# Nanobody substitutions against a Flavobacteriaceae TonB C-terminal domain-containing protein

The nanobody covers a surface where a helix, neighbouring strands and loops meet on a TonB C-terminal domain-containing protein from Flavobacteriaceae. All structures and binding outcomes here are computed, and none is measured.

Target sequence: MKKTLFILILLLTTAPSFAQQGVTVNGNTISSREIAPVWIGCEGTEKEKKECFNQQLVAHMKQHYKFPKDASGNYIRGKAVVSFNINEEGKVDILKVEGPKQALNEEAKRIISLIPKMKPGERAGKPISVKYTTPFTF

Starting nanobody: QVQLVESGGGLVQPGGSLRLSCAASRSLSYFYSVGWYRQAPGKERESVASHNLFGGFEYADSVKGRFTISRDNAKNTVYLQMNSLKPEDTAVYYCTTSGLLSDETSWGQGTQVTVSS

Predicted structure:
Amino acid sequence: MKKTLFILILLLTTAPSFAQQGVTVNGNTISSREIAPVWIGCEGTEKEKKECFNQQLVAHMKQHYKFPKDASGNYIRGKAVVSFNINEEGKVDILKVEGPKQALNEEAKRIISLIPKMKPGERAGKPISVKYTTPFTF
Amino acid sequence: QVQLVESGGGLVQPGGSLRLSCAASRSLSYFYSVGWYRQAPGKERESVASHNLFGGFEYADSVKGRFTISRDNAKNTVYLQMNSLKPEDTAVYYCTTSGLLSDETSWGQGTQVTVSS
Repeated sequence: MKKTLFILILLLTTAPSFAQQGVTVNGNTISSREIAPVWIGCEGTEKEKKECFNQQLVAHMKQHYKFPKDASGNYIRGKAVVSFNINEEGKVDILKVEGPKQALNEEAKRIISLIPKMKPGERAGKPISVKYTTPFTF
Repeated sequence: QVQLVESGGGLVQPGGSLRLSCAASRSLSYFYSVGWYRQAPGKERESVASHNLFGGFEYADSVKGRFTISRDNAKNTVYLQMNSLKPEDTAVYYCTTSGLLSDETSWGQGTQVTVSS
């Protein structure tokens, strides 16, 4: 019997209906189990907290996105990529925003910066910074 | 956890149309995006269409102008209208949902579309 790594589990090779809990590493470390940041008010199992986090984030984006318009009054469409941390205090730090349209870059930065403080991620009981890089299509 | 159930696939002649439906077990408002992927025999799975919370649509170049993604939030249902079908559209079509900061994508079991004379 071998549970360690359950290398097969991970993922890439089998049915899309399961997700393998892997160790997310900010560096080269393989072993310590990392606990994701928790949006304040989310409760339950780690899986339920992760689902709740995604739901809260979606609601946050819907509440705050202001649909920038150009000089002609048309909605500006395009892509932006935002990199940010949820740091050891549970606060958002913006690392980088990239995209061809400055108005969308500014709006993406603004709505991510408004994400409220949350419980930080942890490894071995210690707070850690967790990095996210996410594309947006506006 | 969301369950996604596709329907509406089948055999159709070239030039024909099909409408795929995907019933979700919870509100579509929980997700950043909804979409459709397809996988043809011997090929990698590819994105076909998606629609996100910002109102953005994305379509594969090979289907632009022929396929339309839509949704009915009251029915928790995602649709793919497929017109002017071609043999190269033959594939298993999968309904998907995704969160914003999660690399987890939820997948249906797929529905077969076959375009053949």

Numbering is sequential along each chain rather than following an antibody scheme. All substitutions are in the binder, and each design is built from and compared with the running best.

At the start, binder Leu53 (CDR2) rests on the target helix at Val58, Met61 and Lys62, while binder Phe54 lies against target Met61, Tyr65, Ile111, Phe136 and Phe138. In CDR3, binder Leu100 and Leu101 span the helix and the strand carrying target Tyr132 to Phe138.

## 1. Gly55His, Leu100Val and Ser102Asn

Predicted affinity decreases, and the pose shifts. In CDR2, binder Gly55 only grazes target Arg77, whereas histidine contacts target Arg77, Thr137 and Phe138. In CDR3, the shorter Val100 trades target Phe136 for Val58, and Asn102 adds hydrogen bonds to the target Thr133 backbone. Binder Asn52 and Phe54 lose their hydrogen bonds to target Thr137 and Arg77, respectively, so the new contacts may come at the expense of existing ones.

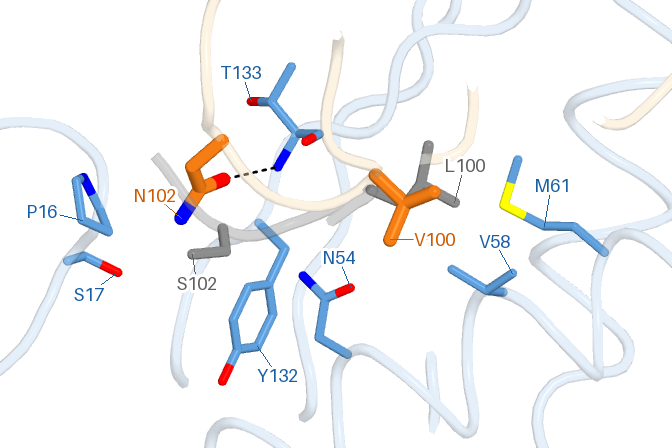
Leu100Val and Ser102Asn near target Val58, Met61 and Thr133, with old side chains gray, new ones orange and target residues blue. Each close-up shows one of several predicted models, with close polar atoms joined by dashes; the text counts only contacts that most of the models share.

## 2. Gly55Leu, Leu100Glu and Ser102Asp

This set is predicted to be strongly deleterious, and no reliable complex emerges. Binder Gly55 and Ser102 have only marginal contacts to lose, but Leu100 lies against target Leu57, Met61 and Phe136. The cost of burying a carboxylate among these nonpolar groups is a plausible cause.

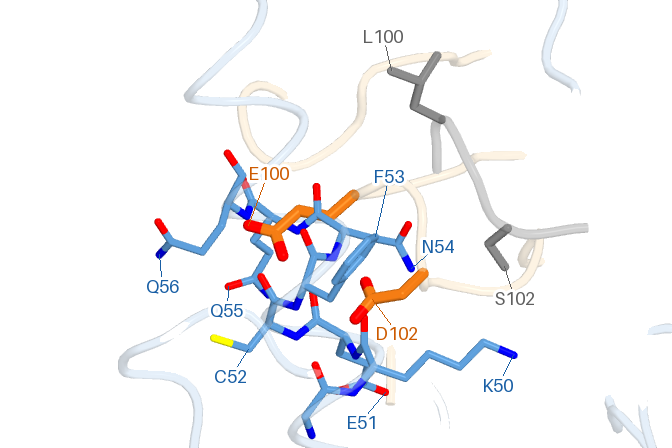
Leu100Glu and Ser102Asp, laid onto the earlier pose, near target Phe53, Asn54 and Gln55.

## 3. Tyr30Leu, Gly56Asn and Ser98Thr

Predicted affinity increases, making this the running best. Binder Leu30 (CDR1) keeps the tyrosine's contact with target Gln55, and position 98 (CDR3) stays clear of the target. Asn56 (CDR2) rests against target Thr137 and Phe138, which glycine only brushes. This added packing may explain the gain, although binder Phe54 loses target Met61 and Ile111, and no substitution is tested alone.

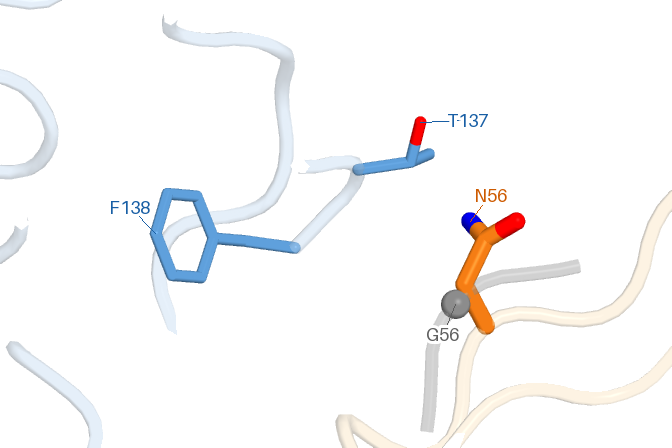
Gly56Asn beside target Thr137 and Phe138.

## 4. Ser33Asn, Phe57Thr and Asp103Pro

Predicted affinity decreases sharply, and the binder cannot be placed with confidence. The replaced residues, one in each CDR, make no steady contact with the target, so the contacts do not explain the result.

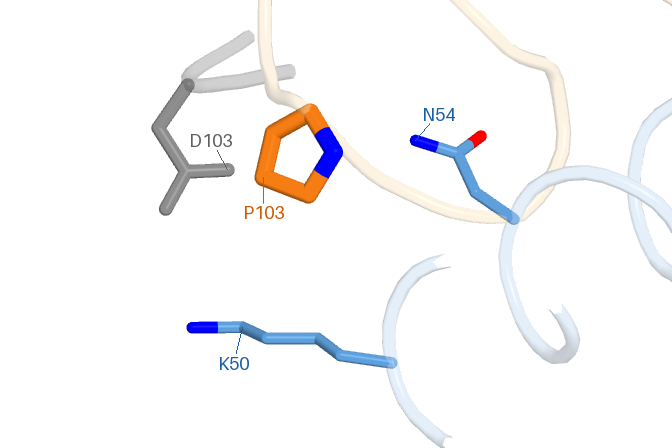
Asp103Pro, laid onto the earlier pose, with target Lys50 and Asn54.

## 5. Leu53Asp, Phe54Asp and Gly55His

These CDR2 substitutions are predicted to be highly deleterious, leaving no dependable pose. In the running best, binder Leu53 covers the target helix and Phe54 meets target Tyr65, Phe136 and Phe138. Adjacent aspartates probably remove this hydrophobic packing and are costly to strip of water. His55 may also contribute, as it appears in design 1.

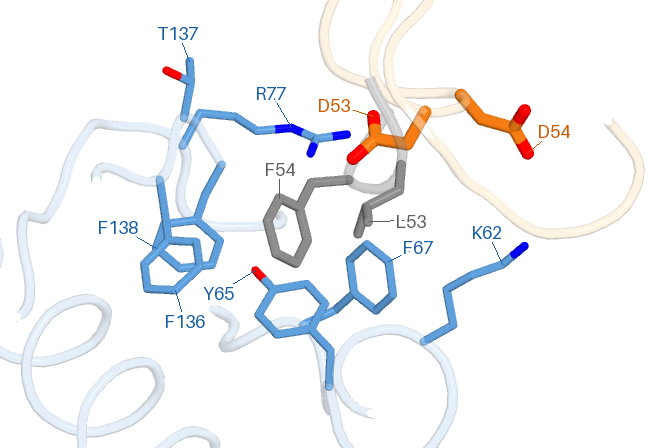
Leu53Asp and Phe54Asp, laid onto the earlier pose, near target Lys62, Tyr65, Phe136 and Phe138.

## 6. Leu53Tyr, Leu100Phe and Leu101Pro

A large decrease in predicted affinity follows, with no well-defined binding mode. All three binder leucines contact the target helix, with Leu101 reaching Phe53 and Asn54 as well as the strand's Tyr132. Aromatic rings may fit poorly in their places, and proline restricts the CDR3 backbone. Hydrophobicity alone appears insufficient.

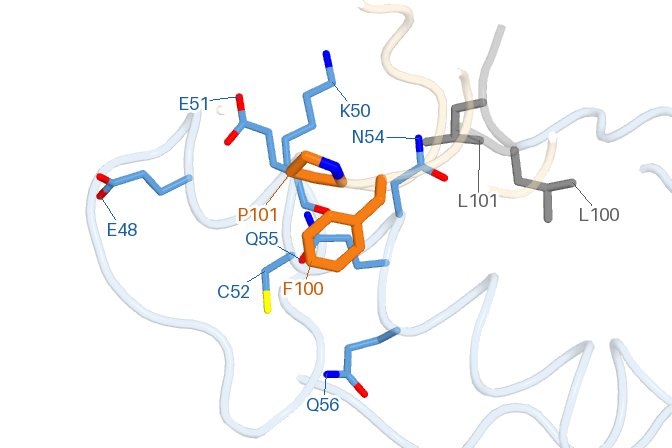
Leu100Phe and Leu101Pro, laid onto the earlier pose, near target Asn54 and Gln55.

## 7. Ser29Asn, Leu30Phe and Glu58Leu

Predicted affinity decreases steeply, and the placement is uncertain. In the running best, the binder Ser29 backbone hydrogen-bonds to target Lys62, Leu30 meets target Gln55, and Glu58 (CDR2) skims target Lys79 and Thr137. Ring size at position 30 is an unconvincing explanation, because the starting design holds tyrosine there. The cause remains unclear.

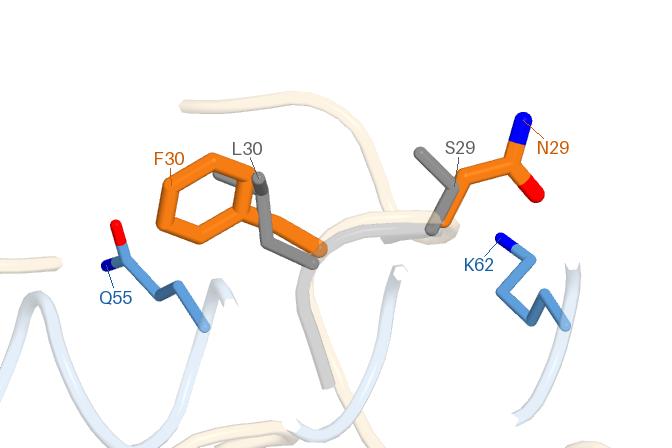
Leu30Phe and Ser29Asn, laid onto the earlier pose, near target Gln55 and Lys62.

## 8. Phe31Leu, Tyr32Gln and Glu58Asp

The combination is predicted to be neutral, although the pose moves. Binder Gln32 (CDR1) gives up the tyrosine's hydrogen bond to the target Thr137 backbone and lies along target Pro135, Phe136 and Thr137. Binder positions 31 and 58 lose their faint contacts. Binder Leu30 gains target Asn54 and Val58 while binder Phe54 loses target Phe138, suggesting that gains and losses cancel.

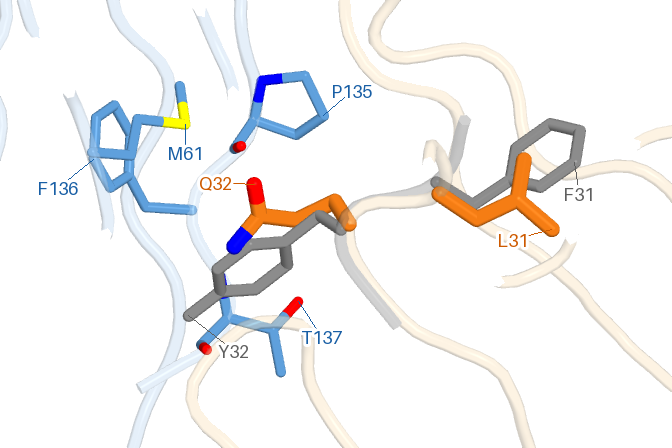
Tyr32Gln and Phe31Leu near target Met61 and Pro135 to Thr137, with the old binder laid onto the new pose.

## 9. Ser29Asn, Phe31Tyr and Asn52Asp

The predicted effect is severely deleterious, and no credible complex forms. Binder Phe31 has only a glancing contact with target Val58, but Asn52 (CDR2) hydrogen-bonds to the target Thr137 backbone. Aspartate lacks the amide donor and would place a charge against that strand. Ser29Asn, shared with design 7, is another possible cause.

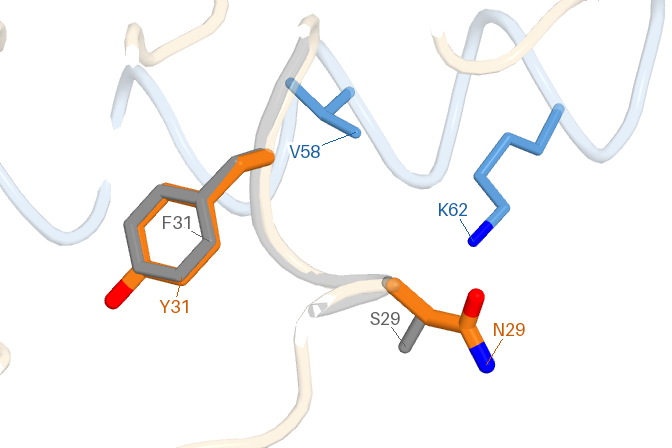
Ser29Asn and Phe31Tyr, laid onto the earlier pose, near target Val58 and Lys62.

## 10. Phe31Leu, Tyr32Met and Ser33Asn

Predicted affinity increases with a shift in pose, and this design becomes the running best. Binder Met32 exchanges the tyrosine's hydrogen bond for packing against target Met61, Pro135 and Phe136. Asn33 reaches target Thr137, which serine does not, while Leu31 makes no lasting contact. Binder Leu30 again gains target Asn54 and Val58, and binder Leu100 loses target Met61.

A flexible, nonpolar methionine plausibly suits this junction of helix and strand better than the glutamine of design 8, although the designs also differ at binder positions 33 and 58.

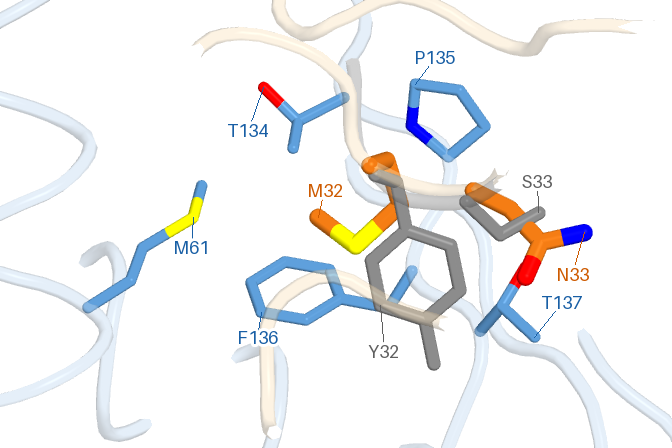
Tyr32Met and Ser33Asn near target Met61 and Pro135 to Thr137, with the old binder laid onto the new pose.

## 11. Asn56Met, Phe57Gln and Asp103Glu

Predicted affinity is essentially unchanged. In the shifted pose, binder Asn56 hydrogen-bonds to target Tyr65 and contacts target Phe67 and Arg77. Methionine loses the bond but adds target Tyr75, possibly an even trade. The binder Gln57 backbone hydrogen-bonds to target Arg77, and Glu103 adds target Val81 to its Thr133 contact, with no net predicted benefit.

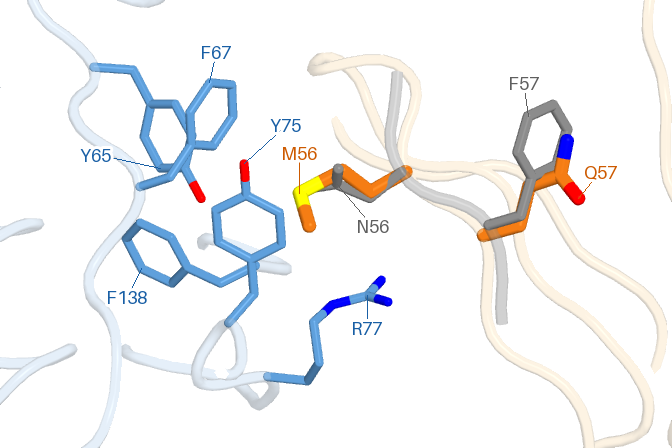
Asn56Met and Phe57Gln near target Tyr65, Phe67, Tyr75 and Arg77.

## 12. Glu58Arg, Thr98Leu and Leu101Ile

Together these are predicted to be neutral. Binder Glu58 forms a salt bridge with target Arg77 in the running best, and arginine replaces it with like charges in proximity, which suggests the bridge is dispensable. Binder position 98 keeps its contact with target Pro135. Binder Ile101 loses target Phe53 and Leu57 but retains Tyr132 and gains a backbone hydrogen bond with Thr133, which may compensate.

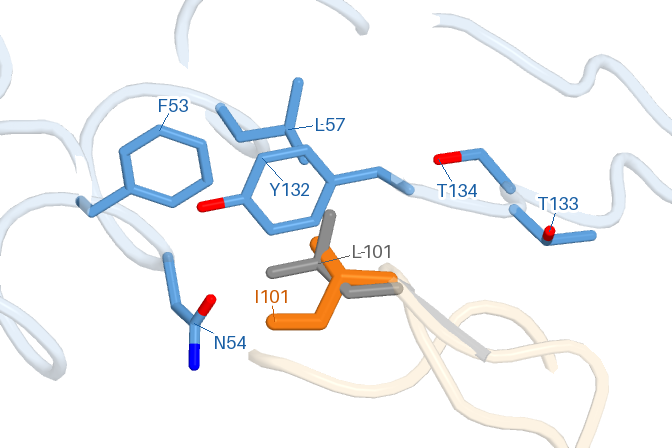
Leu101Ile near target Phe53, Leu57, Tyr132 and Thr133.

## 13. Leu53Phe, Glu58Trp and Asp103Tyr

Predicted affinity decreases greatly, and the binder's position is unresolved. The original residues contact the target helix, Arg77 and Thr133, respectively. As in design 6, a ring at binder position 53 may crowd target Val58, Met61 and Lys62. The other bulky replacements could also contribute, although loss of the salt bridge alone seems insufficient given design 12.

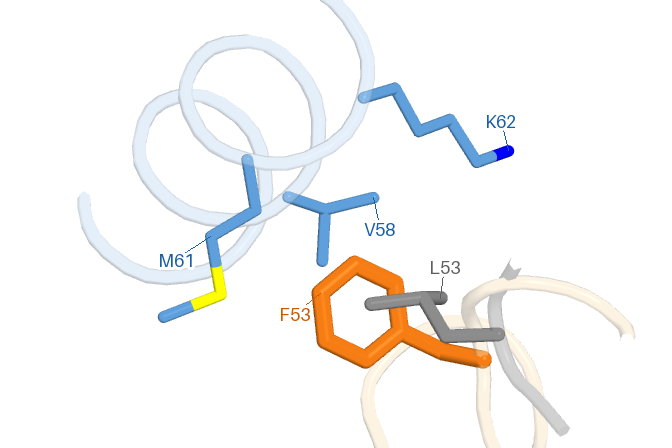
Leu53Phe against target Val58, Met61 and Lys62.

## 14. Asn56Leu and Asp103Pro

The pair is predicted to be beneficial and is carried into the running best. Binder Leu56 gives up the hydrogen bond to target Tyr65 and nestles against target Phe67, Tyr75 and Arg77. Pro103 keeps the contact with target Thr133. Binder Phe54 gains target Phe67 and Phe138, and the binder Leu101 backbone bonds with that of target Thr133.

Met56 reaches the same residues in the neutral design 11, so the gain may reflect leucine's shape, a CDR3 stiffened by proline, or both. With Asn33 and Pro103 now both accepted, the result of design 4 may stem from Phe57Thr or from its different background.

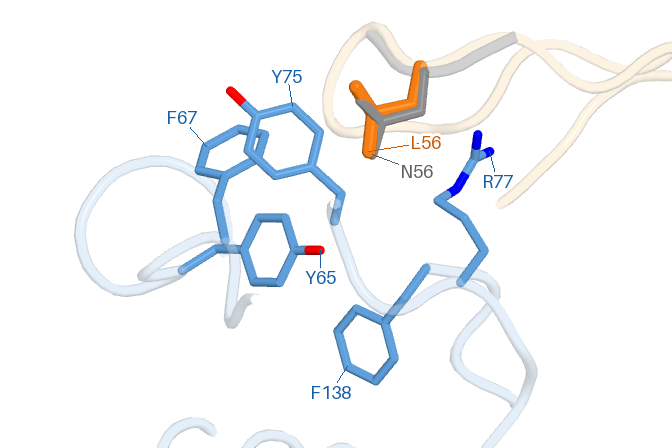
Asn56Leu near target Tyr65, Phe67, Tyr75 and Arg77.

## 15. Leu53Lys and Phe54Leu

Both changes together are predicted to be strongly deleterious, and the complex is no longer reliably modelled. Binder Lys53 would bring a positive charge to target Val58 and Met61, beside the like-charged Lys62. Leucine at binder position 54 probably cannot fill the space that phenylalanine occupies among target Met61, Tyr65, Phe67, Phe136 and Phe138.

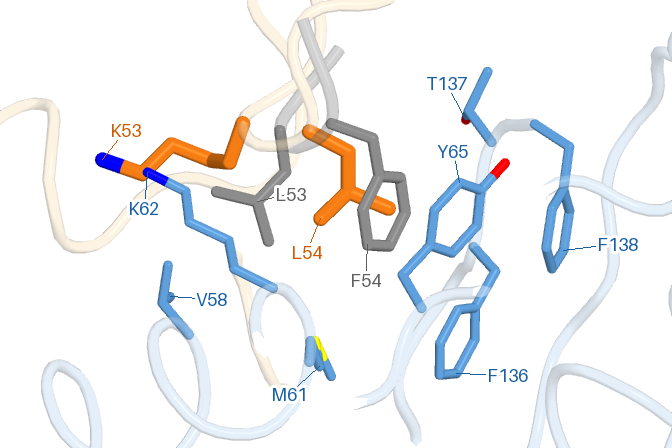
Phe54Leu and Leu53Lys near target Met61, Lys62, Tyr65, Phe136 and Phe138.

## 16. Phe57Gly and Leu101Arg

Predicted affinity decreases substantially. Binder Gly57 preserves the backbone hydrogen bond to target Arg77, though it may loosen CDR2. Binder Arg101 hydrogen-bonds to target Asn54 and keeps Tyr132, but loses Phe53, Leu57 and the backbone bond with Thr133. Binder Leu100 also loses its backbone bond to target Thr134, and the Glu58 salt bridge disappears. The neutral Ile101 variant likewise leaves target Phe53 and Leu57, so the added charge and weakened strand pairing are likelier causes.

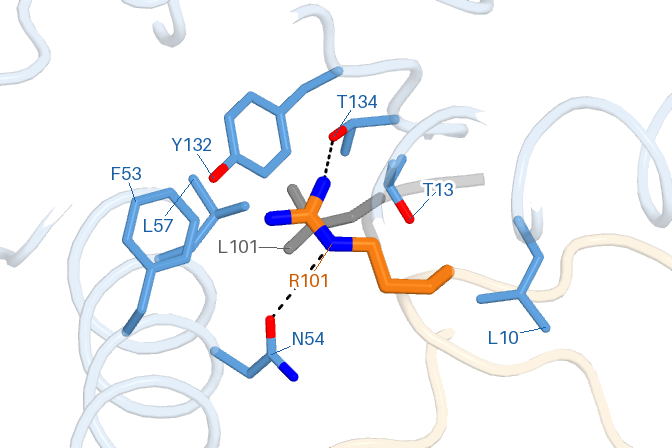
Leu101Arg near target Phe53, Asn54, Leu57 and Tyr132.

## The best design and what the predictions favor

Design 14 is the best overall, with a confidently modelled interface and a large increase in predicted affinity over the start. It carries Tyr30Leu, Phe31Leu, Tyr32Met, Ser33Asn, Gly56Leu, Ser98Thr and Asp103Pro.

Final nanobody: QVQLVESGGGLVQPGGSLRLSCAASRSLSLLMNVGWYRQAPGKERESVASHNLFGLFEYADSVKGRFTISRDNAKNTVYLQMNSLKPEDTAVYYCTTTGLLSPETSWGQGTQVTVSS

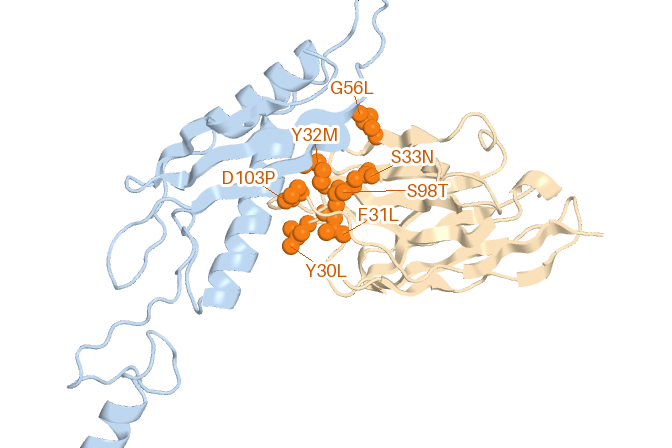
The final complex, with the target pale blue, the binder pale orange and side chains that differ from the start as orange spheres.

The predictions favor a largely hydrophobic interface, with leucines at binder positions 30, 53 and 100 along the target helix and phenylalanine at 54 among the target's aromatic rings. They also favor methionine at binder position 32 beside target Met61 and Phe136, leucine at 56 against target Phe67 and Tyr75, and leucine or isoleucine at 101 beside target Tyr132. The target strand takes hydrogen bonds from binder Asn52 and from the backbone of binder residues 100 to 102, with binder Asn33 and Pro103 resting alongside. The salt bridge from binder Glu58 appears optional.

The predictions disfavor charges at binder positions 52, 53, 54, 100 and 101, aromatic rings at 53 and 100, and a smaller side chain at 54. Every design that replaces binder Ser29 or Gly55 also has lower predicted affinity. Because substitutions always occur in groups, each of these single-position preferences remains an inference.